The starting design is a 63-residue minibinder with two helices and three strands, and it has no reliably predicted position on its target, a 4Fe4S-binding SPASM domain-containing protein from an Armatimonadota bacterium.

Target sequence, possibly a single domain of the protein: MDSQCEPFKCCTLCGSRWSGLERFVLDTELKVEGYQANFVDPDYGLFLVTHDIDGCGTTLAVWANDFRHLYTGPVYAERHTGQEHCTGRCLERNLVEACDAPCDMAWVRHVLQWLRRHELPPHLAAAAS

Starting binder sequence: DEFLEAFKRFKGSQIDFIQASESEGRATVRIYFKVGGERVILTVEFESDEEFQEVLRAIAQLL

Predicted structure:
Amino acid sequence: MDSQCEPFKCCTLCGSRWSGLERFVLDTELKVEGYQANFVDPDYGLFLVTHDIDGCGTTLAVWANDFRHLYTGPVYAERHTGQEHCTGRCLERNLVEACDAPCDMAWVRHVLQWLRRHELPPHLAAAAS
Amino acid sequence: DEFLEAFKRFKGSQIDFIQASESEGRATVRIYFKVGGERVILTVEFESDEEFQEVLRAIAQLL
């Protein structure tokens, strides 16, 4: 179905379109509202982003994996969720802060920070310019 | 099954927010719709990781 929608994302309520990942990240009218963790496969957790404009206001969902290229740090193999040193952020949708634990979920939360700041990391910002 | 039918009923409505949690191998998803100025909550409880993955996939496709 969505293979006919070539933009990176189309808003399911108002029809707005983002032609690429960069446009989506840089759009200040998109407000990160949450992160739905996927404890089976962190690549396929969901970023929950509200299209905060008059005439819309709906919450969109996008795969974390679609933003993987924003991340250049280490990716870990072990899951620390539920362990005593885990802050539990991935268990709460509305907690969107980064996680510095050596956990296989941590890269996702670092990626989310770029969406929250509406900025591209240097390796993509240089290529875009 | 029942989630998809309920979700289709409210498709096209404004989504206020989505809340999902997993505890002890069970998952619960709540989707808050704004329908005619009222908030409607769709709550689904899942018995397996596969059902949870299917719901996440549906959310990604429909929202």

Every structure here, and every gain, loss or tie in binding, is computed rather than measured. Each candidate is made from and compared with the reference, the best design so far.

## Candidate 1: S13N

This swap puts an amide in place of the hydroxyl of Ser13, a binder loop residue with no assignable contacts. It is predicted to be neutral. The binder's placement stays uncertain, and the starting design remains the reference.

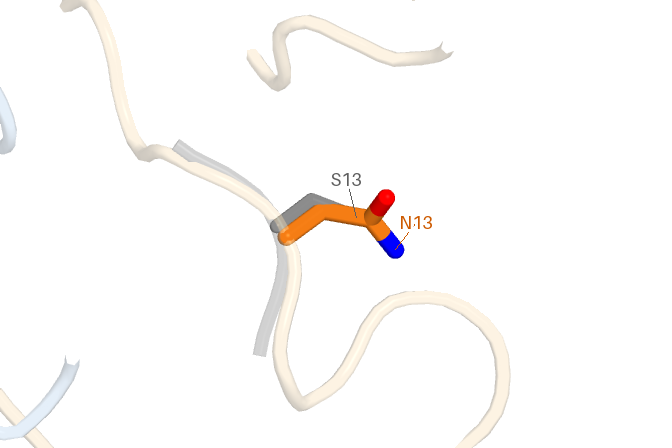
S13N, with the old side chain gray and the new one orange; target residues, blue in close-ups, are too distant to appear here. Throughout, dashed lines are the polar contacts of just the one model drawn; the text follows the consensus of the predictions, so the two can differ.

## Candidate 2: D16V

Asp16, in the binder's first strand and also without defined partners, becomes a hydrophobic valine. Predicted binding is about the same. Val16 only grazes the target's Thr59, probably too little to matter, and is not kept.

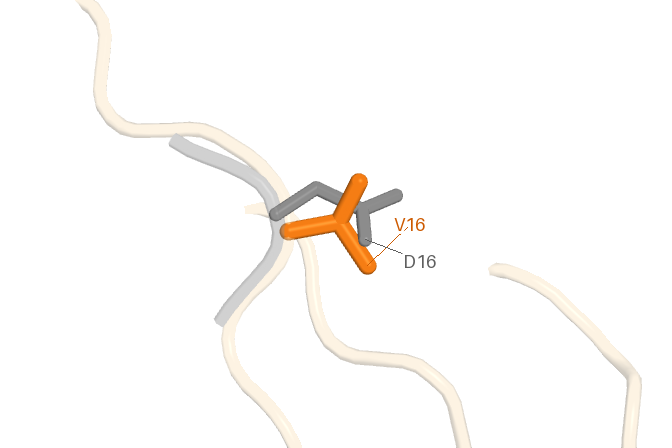
D16V, with no target residue near enough to draw.

## Candidate 3: D16E

The same aspartate now keeps its charge and grows by one methylene. This too is predicted to be neutral. Glu16 just brushes the target's Thr59, suggesting that the position contributes little at this stage. Asp16 stays.

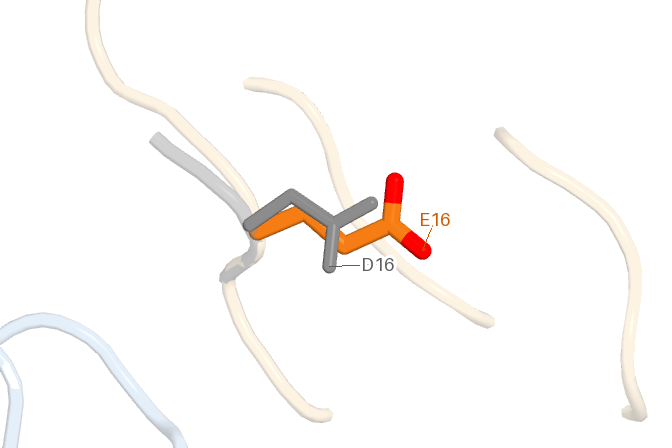
D16E, with no target residue in range.

## Candidate 4: L56Y

In the binder's second helix, Leu56, whose contacts are undefined, gives way to tyrosine. The candidate is predicted to bind more weakly. It still lacks a dependable placement, so contacts cannot explain the loss, and the swap is dropped.

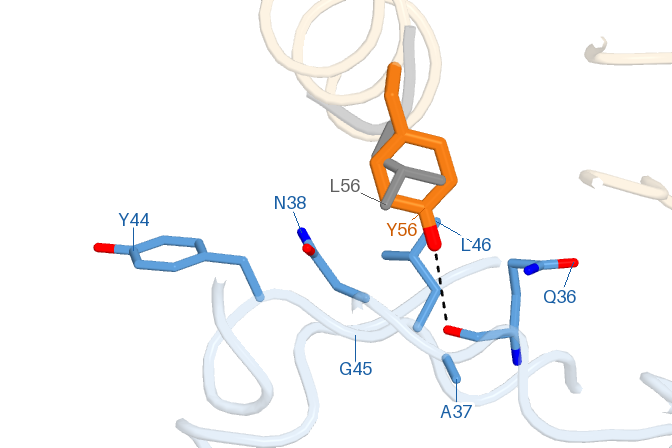
L56Y beside the target's Gln36, Ala37, Asn38, Tyr44, Gly45 and Leu46.

## Candidate 5: F17E and I18N

Two hydrophobic neighbours in the binder's first strand, Phe17 and Ile18, become an acid and an amide. Neither had assignable contacts. Together the swaps are predicted to be beneficial, and this candidate becomes the reference.

The binder now has a defined position, yet neither new residue touches the target consistently. Their contacts do not explain the gain, and neither swap can be credited alone.

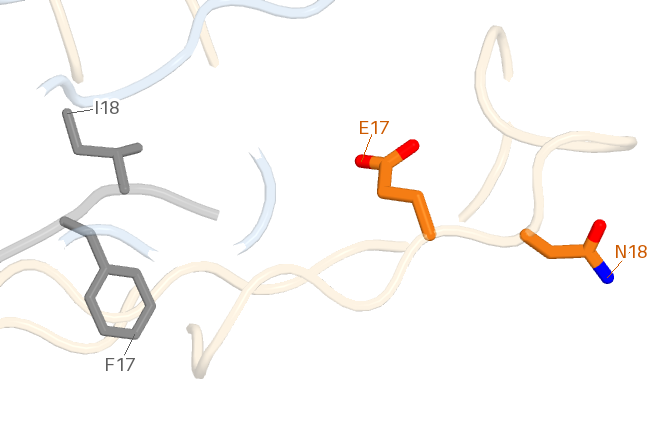
F17E and I18N, with the old binder laid onto the new pose and no target residue close enough to show.

## Candidate 6: G36N

The binder's loop residue Gly36, which makes a backbone hydrogen bond to the target's Thr58, becomes asparagine. Predicted binding is essentially unchanged. The binder shifts, and Asn36 keeps that bond while resting against the target's Leu13 and pairing backbones with its Gly57. Extra contacts need not bring a net benefit, and Gly36 stays.

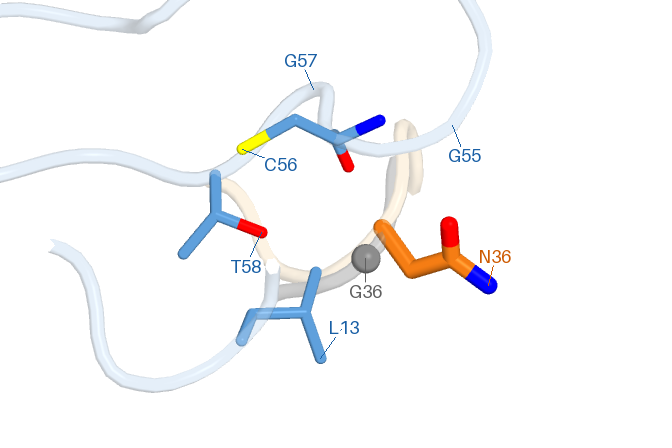
G36N near the target's Leu13, Gly57 and Thr58.

## Candidate 7: L56F

In the reference, the binder's Leu56 lies against the target's Asn38, Leu46 and Trp63. With phenylalanine there, the design is predicted to bind more tightly and becomes the reference.

The ring keeps those partners and adds the target's Gln36, Ala37 and Gly45. Elsewhere, binder Phe10 meets target Leu91, and binder Glu17 gains a salt bridge and a backbone hydrogen bond with target Arg93. A broad nonpolar ring probably covers the patch around position 56 better than leucine does. Tyrosine's earlier loss suggests that a hydroxyl carries a cost here, although it was tried in a different background.

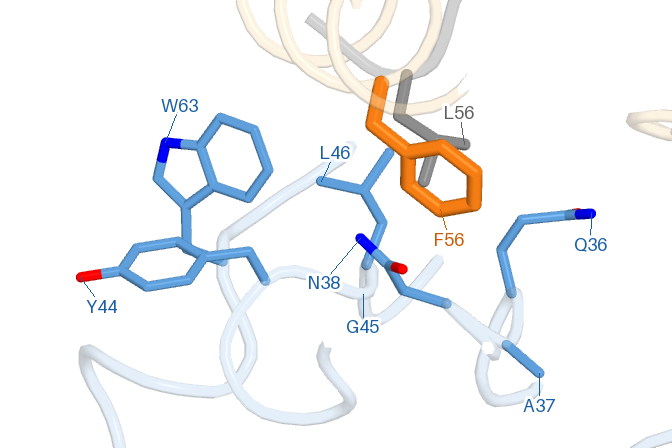
L56F among target residues including Gln36, Asn38, Leu46 and Trp63.

## Candidate 8: E17M and Q53R

The binder's Glu17, which pairs with the target's Arg93 and hydrogen-bonds to its Asn94, becomes methionine. Gln53 in the second helix, which hydrogen-bonds to target Asn38 and touches target Val40, becomes arginine. The candidate is predicted to bind far worse and is discarded.

No reliable placement remains. Methionine cannot form the salt bridge, and arginine may fit poorly where glutamine sat, so either swap could be responsible.

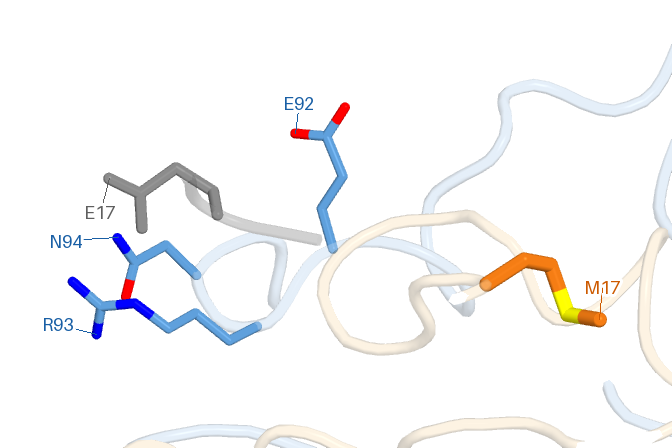
E17M laid onto the earlier pose, near the target's Glu92, Arg93 and Asn94.

## Candidate 9: A20S

Ala20, in the binder's first strand, rests on the target's Phe39. Adding a hydroxyl is predicted to be neutral. Ser20 only skims the target's Phe39 and Leu91, so the position seems to accept either small residue. The reference keeps alanine.

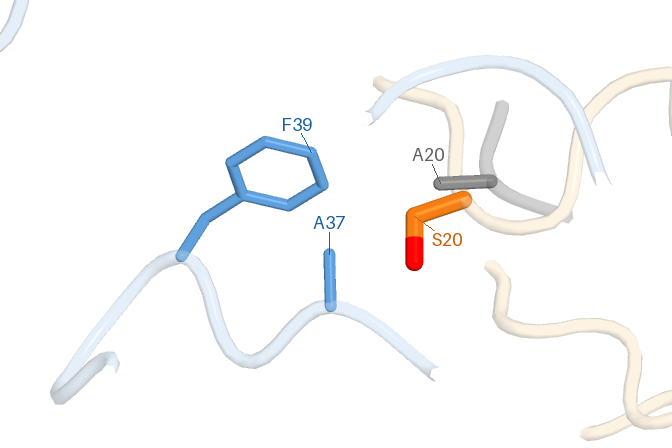
A20S beside the target's Ala37 and Phe39.

## Candidate 10: F10N, G36D and F56L

Phe10, in the binder's first helix, contacts the target's Thr81, Gly82 and Leu91, and becomes asparagine. Binder Gly36, bonded through its backbone to target Thr58, becomes aspartate. Binder Phe56, on the patch around target Leu46 and Trp63, reverts to leucine. The combination is predicted to be strongly deleterious and is dropped.

The binder loses its defined position. Undoing the favourable swap at 56 plausibly contributes, but the shares of the three changes cannot be separated.

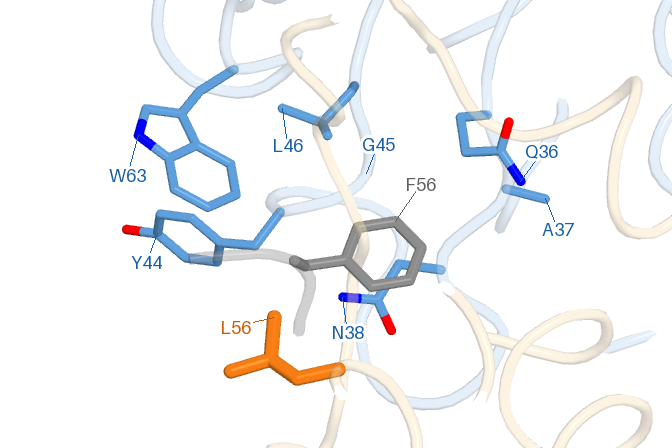
F56L laid onto the earlier pose, with target residues including Asn38, Leu46 and Trp63.

## Candidate 11: I15L

The binder's loop residue Ile15, which leans on the target's Glu92, changes to its isomer leucine. The candidate is predicted to bind about as well. Leu15 has no persistent partner, which suggests that the lost contact was worth little. Ile15 stays.

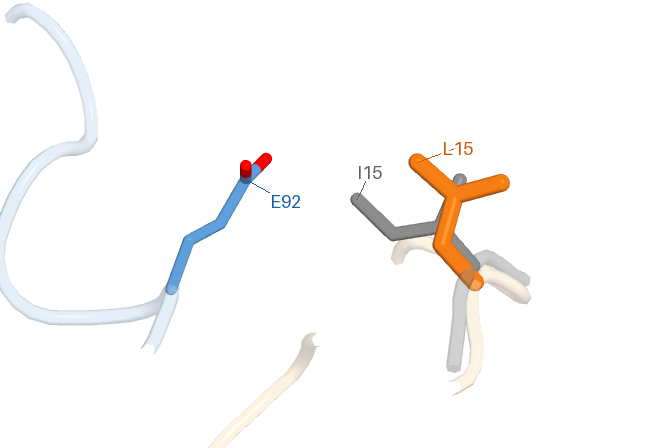
I15L next to the target's Glu92.

## Candidate 12: E17H

Histidine replaces the binder's Glu17, the partner of the target's Arg93 and Asn94. This candidate is predicted to bind much more weakly and is set aside.

His17 makes no lasting contact. Binder Gln19 and Arg30 also lose hydrogen bonds to target Gln36, and a new salt bridge from binder Lys34 to target Glu33 does not compensate. This single swap isolates position 17, where the acid's pairing with arginine probably helps hold the strand in place. Mostly uncharged histidine, like methionine earlier, cannot supply that pairing.

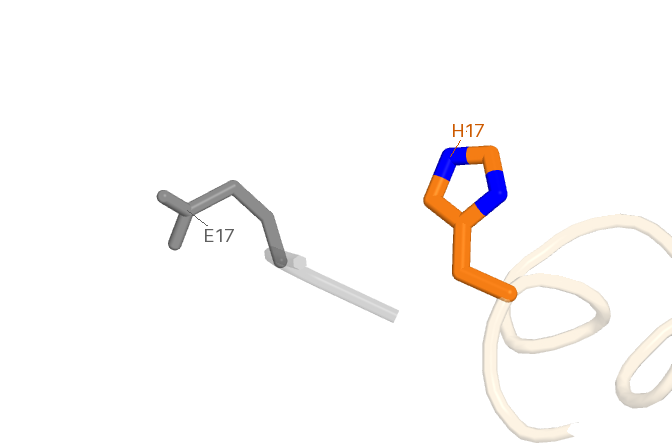
E17H, with the old binder laid onto the new pose and no target residue near enough to draw.

## Candidate 13: Q14R, A27Y and F52H

The binder's Gln14, in a loop, and Ala27, in the second strand, lack consistent contacts and become arginine and tyrosine. Phe52, which lies in the second helix against the target's Asn38 and Val40, becomes histidine. The candidate is predicted to bind far better and takes over as the reference.

Arg14 forms a salt bridge with the target's Glu33 and touches its Thr50, despite the like charge of target Lys31 nearby. Tyr27 lies against the target's Phe39 and Val40, while His52 keeps the old partners.

The binder also shifts. Its Ile15 now touches and hydrogen-bonds to target Thr59, and its Glu17 settles against target Asn94. In exchange, its Phe10 leaves target Leu91, its Glu17 loses the backbone bond to target Arg93, and its Gln19 loses a bond to the backbone of target Tyr35. The new charge pair and aromatic packing are plausible sources of the gain, but no swap is tested alone.

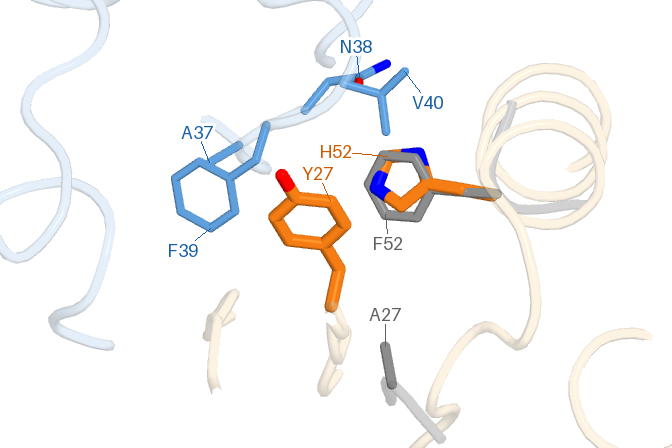
F52H and A27Y by the target's Ala37, Asn38, Phe39 and Val40.

## Candidate 14: A20S

Serine is tried again at the binder's Ala20, which now contacts the target's Ala37 and Phe39. The swap is predicted to be neutral and is not kept.

Ser20 retains both contacts and hydrogen-bonds to target Gln36 and the backbone of target Ala37. However, binder Asn18 loses its bonds to the target's Tyr35 and Gln36, and binder Val29 leaves that same glutamine. The gains and losses appear to cancel.

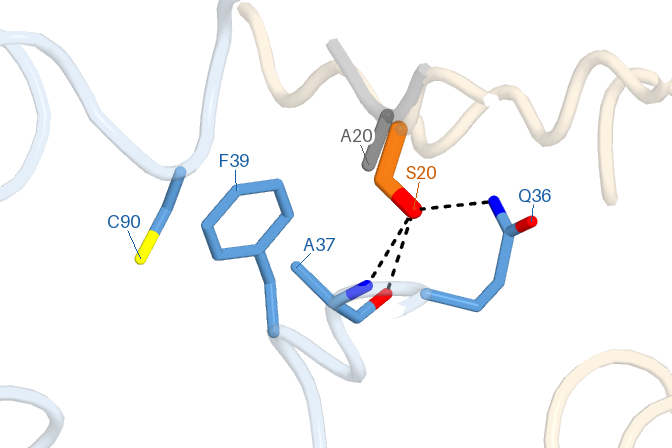
A20S with the target's Gln36, Ala37, Phe39 and Cys90.

## Candidate 15: G12H, S13N and A20S

The binder's loop residues Gly12 and Ser13, both in glancing contact around the target's Gly57 and Thr58, become histidine and asparagine. Binder Ala20, on target Ala37 and Phe39, becomes serine. The candidate is predicted to bind worse, so the reference stands.

Neither new loop residue holds a contact, and Ser20 keeps only target Phe39. The binder shifts, and although its Gln19 gains bonds to the target's Tyr35 and Gln36, its Arg14 leaves target Glu33 and Thr50. Larger loop residues may displace that arginine. S13N and A20S were each neutral alone, so G12H or the combination could be the cause.

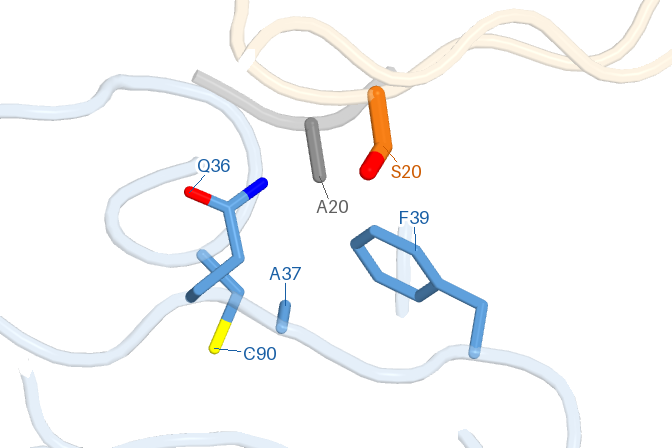
A20S in this combination, near the target's Gln36, Ala37, Phe39 and Cys90.

## Candidate 16: D16N, N18D and F56Y

Binder Asp16, which grazes target Glu33, becomes asparagine. Binder Asn18, which hydrogen-bonds to the target's Gln36 and Tyr35 backbone and touches its Leu48, becomes aspartate. Binder Phe56, on the patch around target Leu46 and Trp63, gains a hydroxyl. The result is predicted to bind far more weakly and is not carried forward.

Tyr56 keeps the ring's contacts and adds a hydrogen bond to the backbone of target Ala37, but Asn16 and Asp18 have no stable partners. The binder moves, gaining contacts with target Gln36 and Thr59 while its Arg14 loses the salt bridge. Aspartate lacks asparagine's side-chain hydrogen-bond donor, which may explain part of the loss. Tyrosine, unfavourable at 56 earlier, may also contribute.

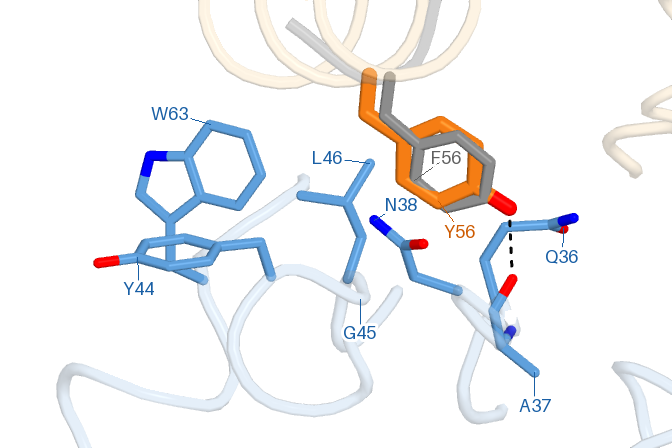
F56Y among target residues including Ala37, Asn38, Leu46 and Trp63.

## Candidate 17: G12H, S21E and Y32F

Binder Gly12, which brushes the target's Leu13, Gly57 and Thr58, becomes histidine. Ser21 in the first strand, just reaching target Phe39 and Leu91, becomes glutamate. Tyr32 in the second strand, which touches and hydrogen-bonds to target Arg93, loses its hydroxyl. Together the swaps are predicted to be neutral, and none is kept.

His12 rests on the target's Thr12 and Leu13, Glu21 stays peripheral, and Phe32 keeps the packing without the hydrogen bond. Binder Lys11 gains a backbone bond to target Thr58, while binder Leu63 loses one to target Thr12. Histidine therefore seems tolerable at 12 in some settings, and the hydroxyl at 32 may be dispensable, although opposing effects could be hidden.

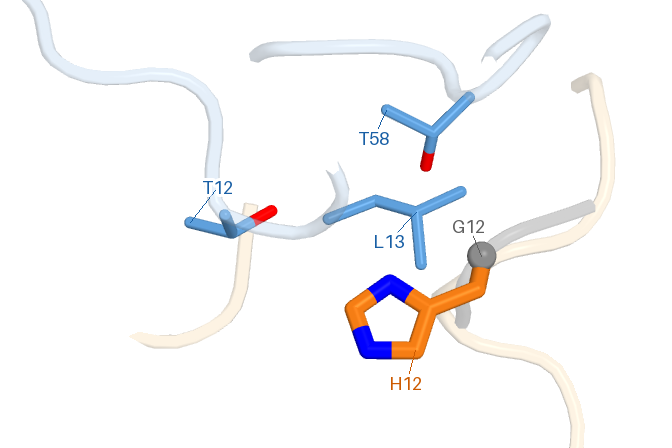
G12H beside the target's Thr12, Leu13 and Thr58.

## The final design and what the target favours

The best design is candidate 13, which carries Q14R, F17E, I18N, A27Y, F52H and L56F. It is predicted to bind far better than the start, with a confidently modelled interface.

Final binder sequence: DEFLEAFKRFKGSRIDENQASESEGRYTVRIYFKVGGERVILTVEFESDEEHQEVFRAIAQLL

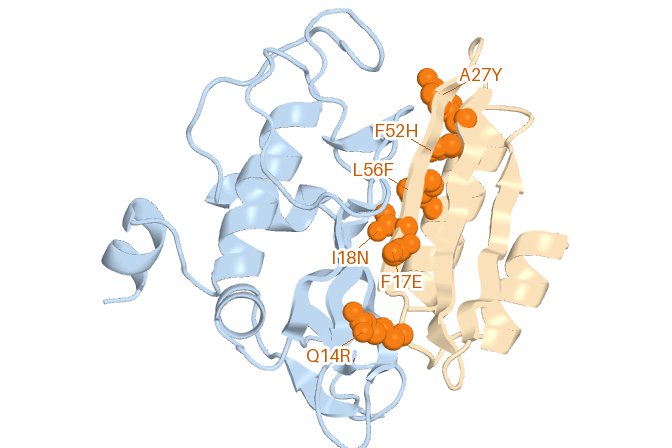
The final complex, with the target pale blue, the binder pale orange and the side chains that differ from the start as orange spheres.

The predictions most clearly favour two binder residues, each supported by a single swap. Phenylalanine at 56 spreads across the target's Gln36 to Asn38, Gly45, Leu46 and Trp63. Glutamate at 17 pairs with the target's Arg93 and hydrogen-bonds to its Asn94.

With support only from combined swaps, they also favour a positive arginine at binder position 14 facing target Glu33, an amide at 18 for target Tyr35 and Gln36, and an aromatic ring at 27 against target Phe39 and Val40. The binder's His52 and Gln53 cover the target's Asn38 and Val40, while its positions 15 and 20 tolerate the conservative swaps tried.

The predictions argue against removing the acid at binder position 17 or using leucine or tyrosine at 56, and less directly against combinations that pull its Arg14 or Asn18 from their partners. They favour preserving this set of ring packing, charge pairs and amide hydrogen bonds over adding a new hydrogen bond at its expense.